# A helical minibinder interface on a hemerythrin-like protein

The target was a hemerythrin-like domain-containing protein from Hyphomicrobiales, and the sequence used may represent a single domain of it. The site lay on its helices. Ile19, Leu20, Met46, Pro49 and Ala50 offered a nonpolar surface, bordered by the charged Glu23, Lys39, Arg45 and Arg53. From there the site ran past Thr16 and Ala15 to a more polar stretch comprising Gln5, Ser8, Thr9, Arg11 and Ser12.

Target sequence: MELEQIISTMRSNFATQLILCEELEAIADSLPGDVDTQKCLQAARMIYPAIKRAHDFEENKVFPLLSTNMGSYYGDAQPPLASSLERLRYEHWEDESYAEELSDALAGRITDVANAETIGYMLRGFFEGLRRHIAFETEFILPLLVRRLEAEN

Starting binder sequence: RRRRRRRRRKGNSEMKQLVRILLEALGINDDDDDDDVYFLFFVAENGDTDDAEEVLEVFLSQFT

Predicted complex (target, then binder):
């Protein structure tokens, strides 16, 4: 896969996930009395697959590019990169687990008033965390790929 | 004047129709088993035009 295509795919995955975050925030804002059940089922259907697809792409295509020969070429000039990639893998695992729990909650008894408060907290924790994850990758990871592309051309 | 918020726009019917037309031209069934097709319609329905075009371009790149 060409480096241009890797960058484009990463941006596309960000866009999908950020639109999902907006829809999750709208659901959270609609609780308890204005919930749209169809939106909840839509979200429950897609949360895990959307983030899993993005995480797998990054771990299989993006992170190996950043790790390969970077330490040997630059020496230890980039110690934050290795730690950052390890942190991102941990966040992927953490967010995937969270996505599974959140999907079950959204597909379940969301209209029950007792569950609405708990689900609201779950929604906000998830989309705020996912936004921070994507913001870090946009600010610190994606530019590394762009600079590499510019160096190769 | 304040711009309309896009989150609750009545569905983006032009983008959804474009997606459907392109999928039919590619011979792709609109059954909901494929996550990538589902995501494409999700973004067409809920995203702004720039986001939908970006996702669509990446999706289409596998066929060119």
């Amino acid at each position: 896969m060409e480096l241009e295509q890797i960058i484009s795919t990463m941006r596309s995955n960000f866009a999908t996930q950020l639109i999902l975050c907006e829809e999750l925030e709208a659901i959270a804002d609609s609780l308890p009395g204005d919930v749209d059940t169809q939106k909840c089922l839509q979200a429950a259907r897609m949360i895990y697959p959307a983030i899993k697809r993005a995480h797998d792409f990054e771990e299989n295509k993006v992170f190996p590019l950043l790790s390969t020969n970077m330490g040997s070429y630059y020496g230890d000039a980039q110690p934050p990169l290795a730690s950052s990639l390890e942190r991102l893998r941990y966040e992927h695992w953490e967010d995937e687990s969270y996505a599974e729990e959140l999907s079950d909650a959204l597909a379940g008894r969301i209209t029950d008033v007792a569950n609405a408060e708990t689900i609201g907290y779950m929604l906000r924790g998830f989309f705020e965390g996912l936004r921070r994850h994507i913001a870090f990758e946009t600010e610190f990871i994606l530019p590394l790929l762009v600079r590499r592309l510019e160096a190769e051309n | 004047r304040r711009r309309r918020r896009r989150r609750r726009r009545k569905g983006n019917s032009e983008m959804k129709q474009l997606v459907r037309i392109l999928l039919e031209a590619l011979g792709i069934n609109d059954d909901d088993d494929d996550d990538d097709v589902y995501f494409l319609f999700f973004v067409a329905e809920n995203g702004d035009t720039d986001d939908a075009e970006e996702v669509l371009e990446v999706f289409l790149s596998q066929f060119t």

The 64-residue binder met this site mainly through its second and third helices. All structures and binding changes described here were computed by structure prediction rather than measured. Each mutant was built from, and compared with, the best design up to that point, called the current lead.

## Helix 2 and the target's Arg53 and Ile19

The first mutation, D36E, replaced a binder aspartate that formed a salt bridge with the target's Arg53. Relative to the starting design, it was predicted to favor complex formation, and the mutant became the current lead. Glu36 kept the salt bridge and also packed against the arginine, while the binder's Tyr38 gained contact with the target's Gln42. The extra methylene probably let the acid lie along Arg53 as well as pair with its charge.

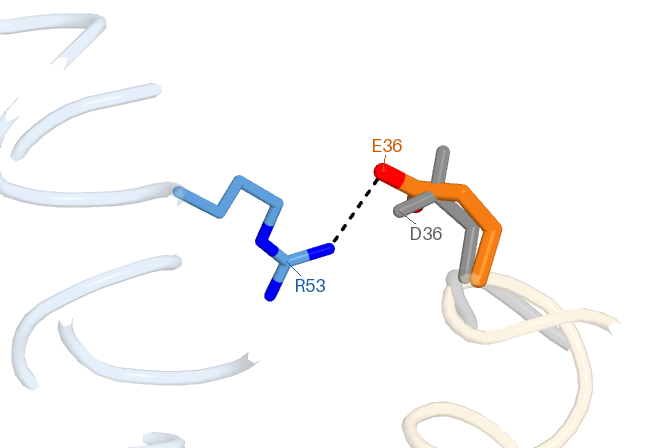
D36E beside the target's Arg53, with the old side chain in gray, the new one in orange and target residues in blue. In every panel, a dashed line is a polar contact in that particular model; a bond that most other predictions lack is treated as absent in the text.

The next mutant combined R3Y, E36Q, F42M and G47W. In the binder, Arg3 had no steady target contact, Glu36 paired with Arg53, Phe42 packed against Ile19, Leu20, Glu23, Gln42 and Met46, and Gly47 grazed Ile19. These mutations yielded a binder predicted to grip the target far less firmly than the current lead. It could not be placed reliably on the target. Loss of the charge, loss of the aromatic ring and crowding by tryptophan were all plausible causes, but could not be separated.

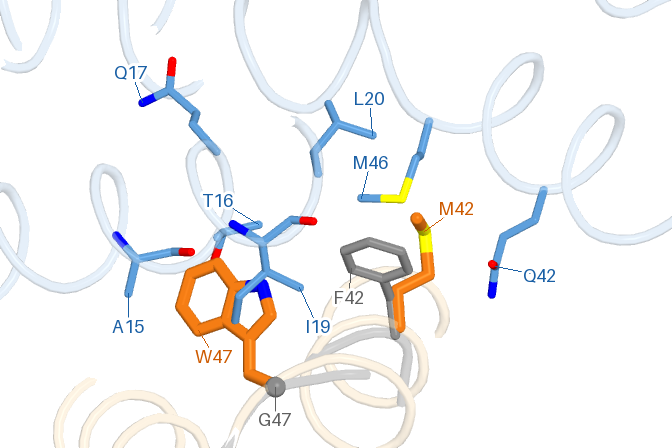
F42M and G47W laid onto the earlier design's pose, near target residues including Thr16, Ile19, Leu20 and Met46.

## Helix 2 near the target's Glu23, Lys39 and Gln42

N46H altered a binder asparagine that packed against the target's Glu23 and hydrogen-bonded to Lys39. Of the two designs, the current lead was by far the better predicted binder. His46 packed against Glu23 and hydrogen-bonded to it, but the bond to Lys39 disappeared, as did a backbone hydrogen bond from the binder's Asp32 to the target's Arg45. These changes did not readily explain so large a decline.

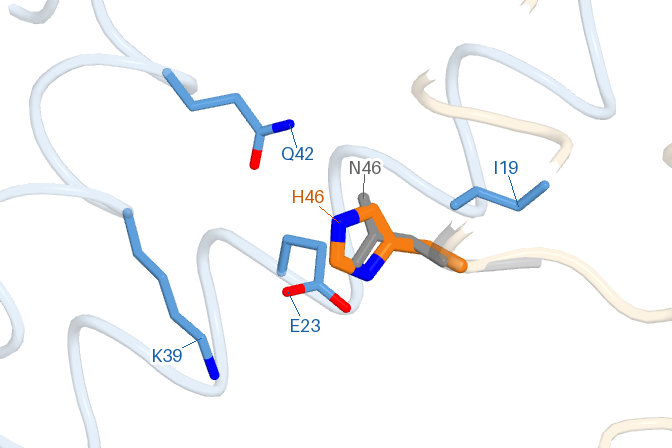
N46H with the target's Ile19, Glu23, Lys39 and Gln42.

E45W, N46K and G47I changed consecutive binder residues. Glu45 had only brushed the target's Lys39 and Gln42, Asn46 had contacted Glu23 and Lys39, and Gly47 had grazed Ile19. Predicted binding deteriorated sharply, and no dependable binding mode remained. The mutations added bulk and shifted the charge toward positive near the target's Lys39, and either change may have contributed.

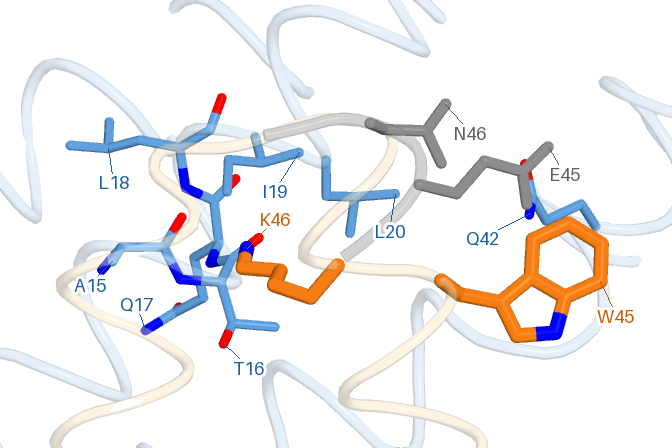
E45W and N46K superimposed on the earlier design's pose, near target residues including Ile19, Leu20 and Gln42.

E45L then changed that lightly engaged binder glutamate alone. Against the current lead, predicted binding was much weaker, and again the model settled on no convincing pose. The sparse contacts of Glu45 did not account for this, although its charge may have complemented the target's Lys39 without a steady salt bridge.

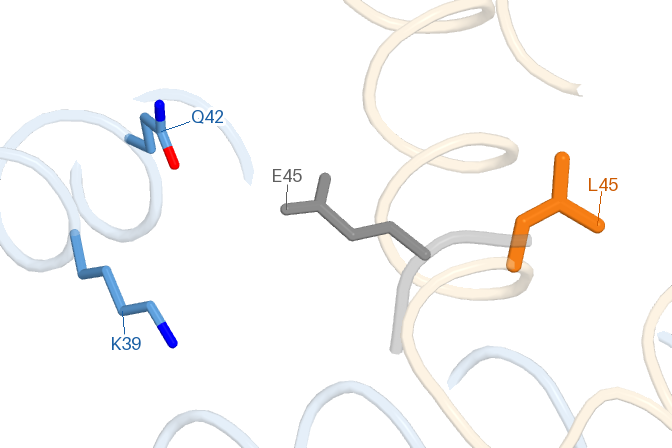
E45L beside the target's Lys39 and Gln42.

Y38F, E53L and S61E were introduced together. The binder's Tyr38 had packed against Gln42, Arg45 and Met46, its Glu53 had no steady target contact, and its Ser61 had hydrogen-bonded to Gln5. When this mutant was modeled, the complex was stabilized, and it became the current lead. Phe38 kept the same packing partners, suggesting that the hydroxyl was dispensable. Leu53 stayed clear of the target, and Glu61 only skimmed Gln5 and Ser8. The binder's Glu45 now formed a salt bridge with the target's Lys39, which may have helped, but no single mutation could be credited.

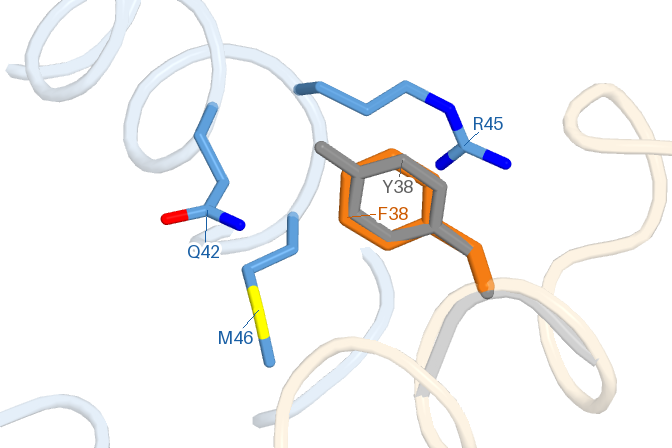
Y38F with the target's Gln42, Arg45 and Met46.

N46H was tested again in this background, where the binder's Asn46 packed against Glu23 and hydrogen-bonded to both Lys39 and Gln42. Relative to the current lead, it seemed to leave predicted complex formation essentially unaffected, and it was not retained. His46 hydrogen-bonded to the target's Glu23 and Gln42, perhaps offsetting the loss of its own bond to Lys39 and of the Glu45 salt bridge. The contrast with the earlier test suggested that the effect of histidine depended on the rest of the binder.

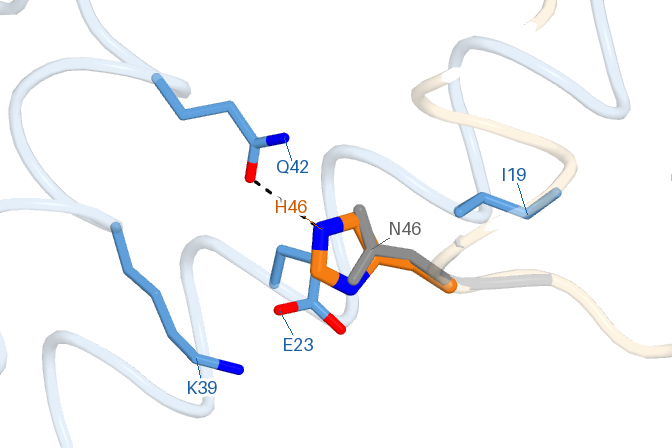
N46H in the newer background, with the target's Ile19, Glu23, Lys39 and Gln42.

Another mutant carried D35E, N46E and V55A. The binder's Asp35 had formed a salt bridge with Arg45 and packed against Pro49, Asn46 had linked Glu23, Lys39 and Gln42, and Val55 had rested on Ser12. The resulting binder was predicted to hold the target less firmly. Glu46 paired with the target's Lys39 but lay close to the like-charged Glu23. Glu35 lost the salt bridge, and Ala55 hardly reached Ser12. The binder's Phe39 and Phe42 gained packing on Thr16, but its Asp32 lost the bond to Arg45, and Glu36 and Phe38 lost packing on Arg53 and Gln42, respectively. Charge repulsion and the weakened hold on Arg45 were likely contributors.

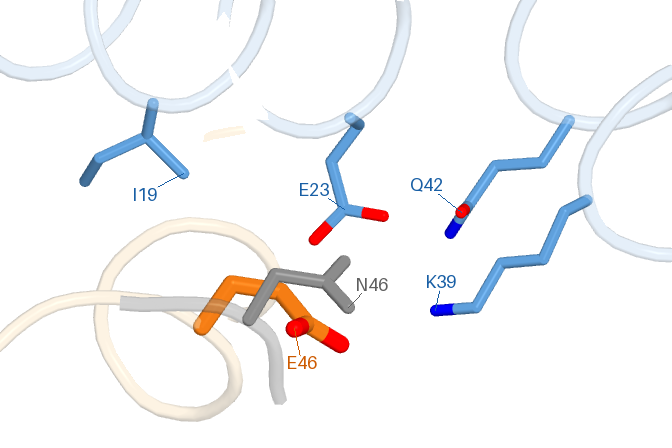
N46E among the target's Ile19, Glu23, Lys39 and Gln42.

## The binder's loops and helix 3

R8K changed a binder loop residue that had been near the target's Lys39 in the starting design but had no steady contact in the current lead. Neither design was clearly the better predicted binder, so the lead stood. Lys8 also made no steady contact and preserved the charge.

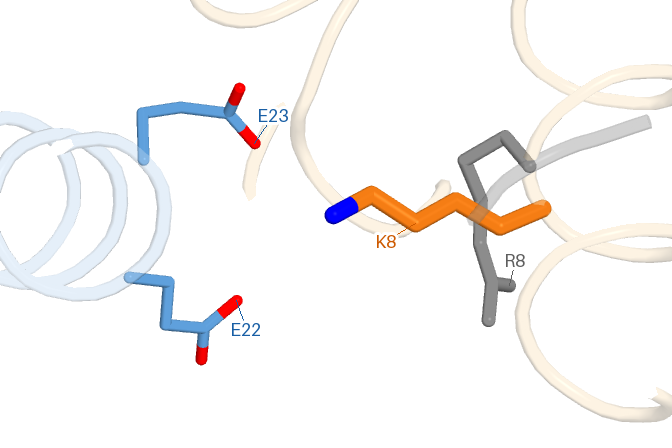
R8K with the target's Glu22 and Glu23.

R7E, D32N, G47A and E54D came next. The binder's Arg7 had no steady partner, Asp32 bonded to Arg45 through the backbone, Gly47 grazed Ile19, and Glu54 packed against Arg11. Binding was predicted to deteriorate greatly. Glu7 remained free and Asn32 kept the backbone bond. Ala47 packed against Ile19, but the shorter Asp54 no longer reached Arg11, and the binder's Val43 and Asp51 lost their packing on Thr16 and Ala15, respectively. The added methyl group may have propped the surfaces apart, or the shorter acid may have loosened helix 3.

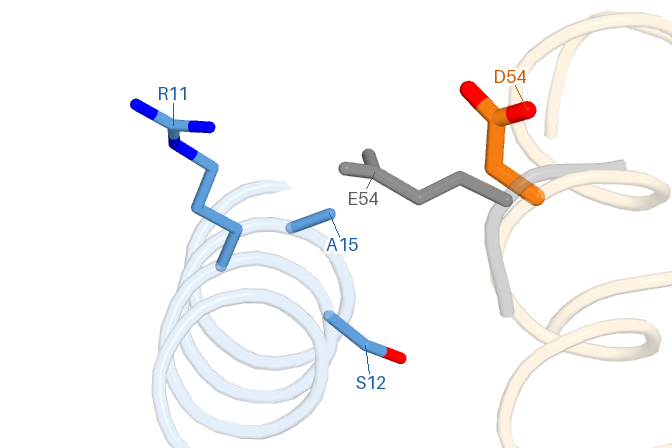
E54D near the target's Arg11, Ser12 and Ala15.

R4A removed a binder arginine that lacked any steady target contact. Predicted binding was about equivalent to that of the current lead, which was kept. Ala4 likewise made no contact, suggesting that this charge mattered little.

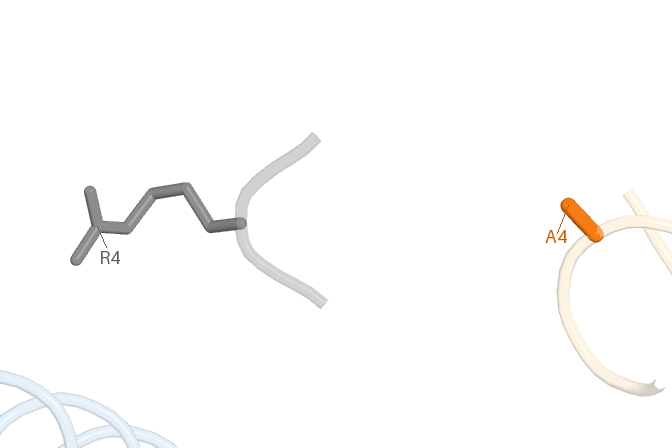
R4A, with the old binder laid onto the new pose and no target residue close enough to draw.

The following mutant combined N29D, F39M, N46H and E54L. The binder's Asn29 had no steady contact, and Phe39 packed against Met46, Pro49, Ala50 and Arg53. Asn46 contacted Glu23, Lys39 and Gln42, and Glu54 packed against Arg11. In the model, these mutations stabilized the complex, and the mutant became the current lead. Asp29 stayed off the target, Met39 kept the partners of the phenylalanine, and Leu54 packed against Ser12 as well as Arg11. His46 bonded to Glu23 and Gln42, while the binder's Glu45 again lost its salt bridge. Because N46H alone had been neutral, the gain may have come from the flexible methionine or the broader leucine contact, though neither was tested separately.

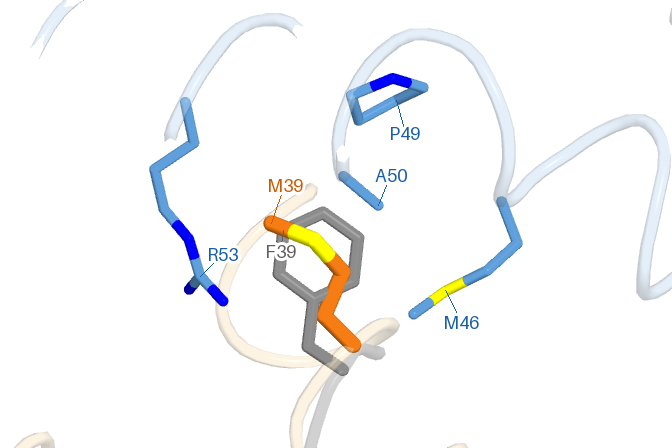
F39M against the target's Met46, Pro49, Ala50 and Arg53.

S13E, L26A, D32S and T49A involved binder residues with no steady target contact, apart from the backbone bond between Asp32 and Arg45. They appeared to leave predicted complex formation about unchanged and were not carried forward. None of the new residues engaged the target, but the binder's Asp33 took over the backbone bond, which probably compensated.

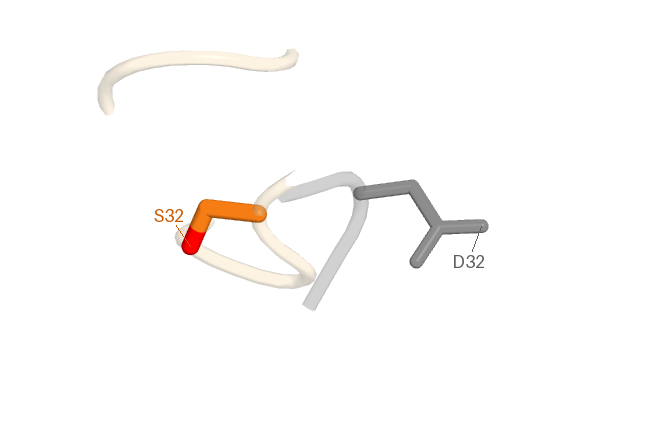
D32S, with no target residue near enough to be shown.

## Across the binder's helices

D35V, M39F, V58T and E61Y spanned helices 2 and 3. The binder's Asp35 had contacted Arg45 and Pro49, and Met39 had covered Met46, Pro49, Ala50 and Arg53. Val58 had packed against Ser8, Thr9 and Ser12, and Glu61 had skimmed Gln5 and Ser8. The mutant was predicted to grip the target much less firmly, and its placement was uncertain. Earlier leads had accommodated Phe39, so suspicion fell on the other mutations, particularly the removal of the acid facing Arg45.

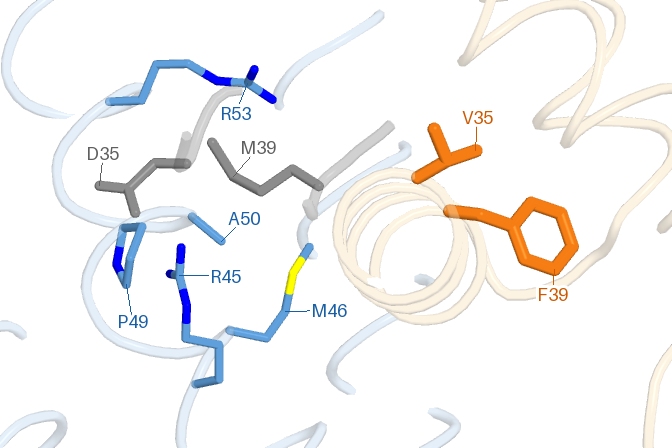
M39F and D35V laid onto the earlier design's pose, with the target's Arg45, Met46, Pro49, Ala50 and Arg53.

I21E, T49A and L60A replaced binder residues that made no steady contact with the target. Neither the mutant nor the current lead emerged as the better predicted binder, and the lead was retained. The new side chains also lay outside the interface, and the binder's Asp33 gained a backbone bond to the target's Arg45 without evident benefit.

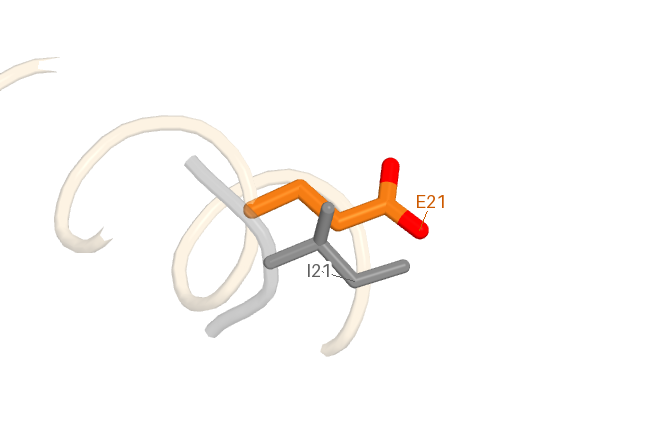
I21E, with no target residue within drawing range.

F42S, V55D and V58R altered the binder's Phe42, seated on the patch around Ile19, Leu20 and Met46, along with Val55 on Ser12 and Val58 on Ser8, Thr9 and Ser12. Predicted binding fell steeply, and no credible pose was found. Serine could hardly have filled the space left by the ring, and charges replacing the valines would probably have been costly to bury.

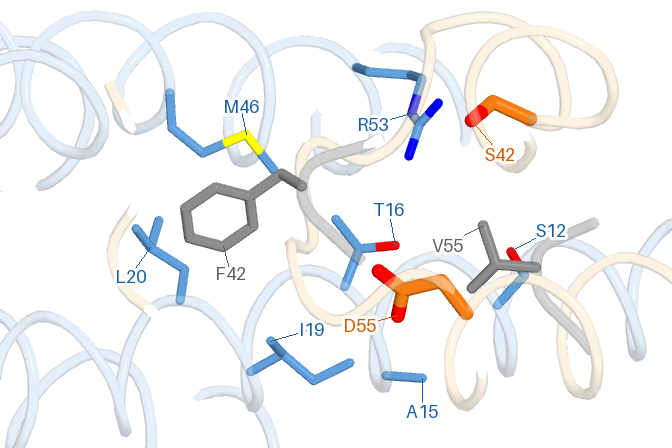
F42S and V55D superimposed on the earlier design's pose, near target residues including Ser12, Ile19, Leu20 and Met46.

E36D, A52S, E61S and F63H included two returns to the starting sequence. The binder's Glu36 had packed and paired with Arg53, Glu61 had skimmed Gln5 and Ser8, and Ala52 and Phe63 had no steady contacts. Predicted binding was roughly equivalent, leaving the current lead in place. Asp36 kept only the salt bridge, Ser61 regained its bond to Gln5, and Ser52 and His63 stayed clear. The binder's Met39 also reached Thr16, and Glu45 paired with Lys39. These gains may have balanced the lost packing on Arg53.

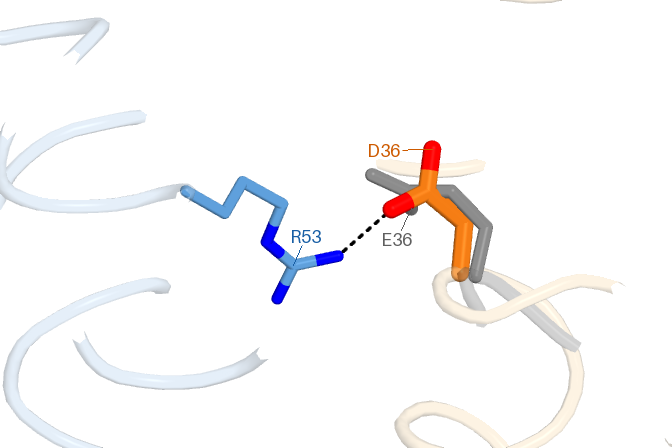
E36D beside the target's Arg53.

M39Y, F42A, D51L and L54W changed the binder's Met39 and Phe42, which covered the target's nonpolar patch, as well as Asp51 on Ala15 and Leu54 on Arg11 and Ser12. When modeled, the complex was strongly destabilized and had no well-defined arrangement. Alanine probably left a cavity at position 42, and the larger residues elsewhere may have crowded the interface.

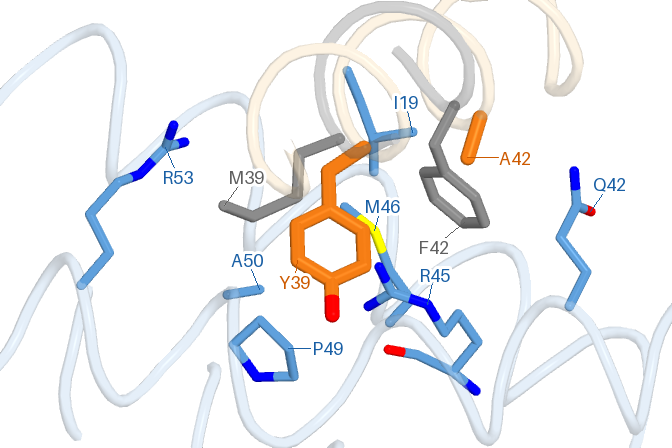
M39Y and F42A laid onto the earlier design's pose, near target residues including Ile19, Met46, Pro49 and Arg53.

## The assembled interface

The best design overall carried N29D, D36E, Y38F, F39M, N46H, E53L, E54L and S61E. It was predicted to bind far better than the starting design, and its interface was modeled with confidence.

Final binder sequence: RRRRRRRRRKGNSEMKQLVRILLEALGIDDDDDDDEVFMLFFVAEHGDTDDALLVLEVFLEQFT

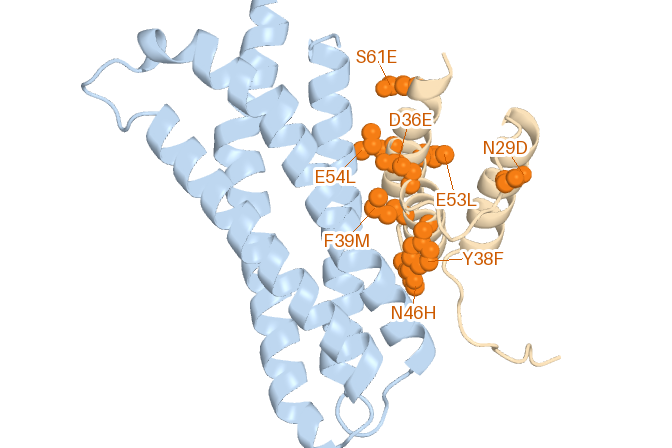
The final complex, with the target in pale blue, the binder in pale orange and side chains differing from the start as orange spheres.

The predictions favored a nonpolar face on binder helix 2. Phe42 covered the target's Ile19, Leu20 and Met46, supported by Phe38 on Arg45 and Met46, methionine or phenylalanine at position 39 on Pro49 and Ala50, and Val43 on Thr16 and Ile19. On helix 3, they favored moderately sized aliphatic residues, Leu54, Val55 and Val58, along the target's surface from Ser8 to Ser12, with Asp51 resting on Ala15.

Around this core, the predictions favored acids facing the target's basic residues: Asp35 for Arg45, glutamate or, in some backgrounds, aspartate at position 36 for Arg53, and Glu45 near Lys39 and Gln42. Binder position 46 suited a neutral hydrogen-bonding residue beside the target's Glu23, either asparagine or, depending on context, histidine. Several positions away from the interface tolerated change.

The clearest change to avoid was a hydrophobic replacement of the binder's Glu45. Replacing Phe42, Asp35 or Val58, enlarging Gly47, and placing a charge at position 46 also accompanied poorer predicted binding whenever they were tried, although always alongside other mutations.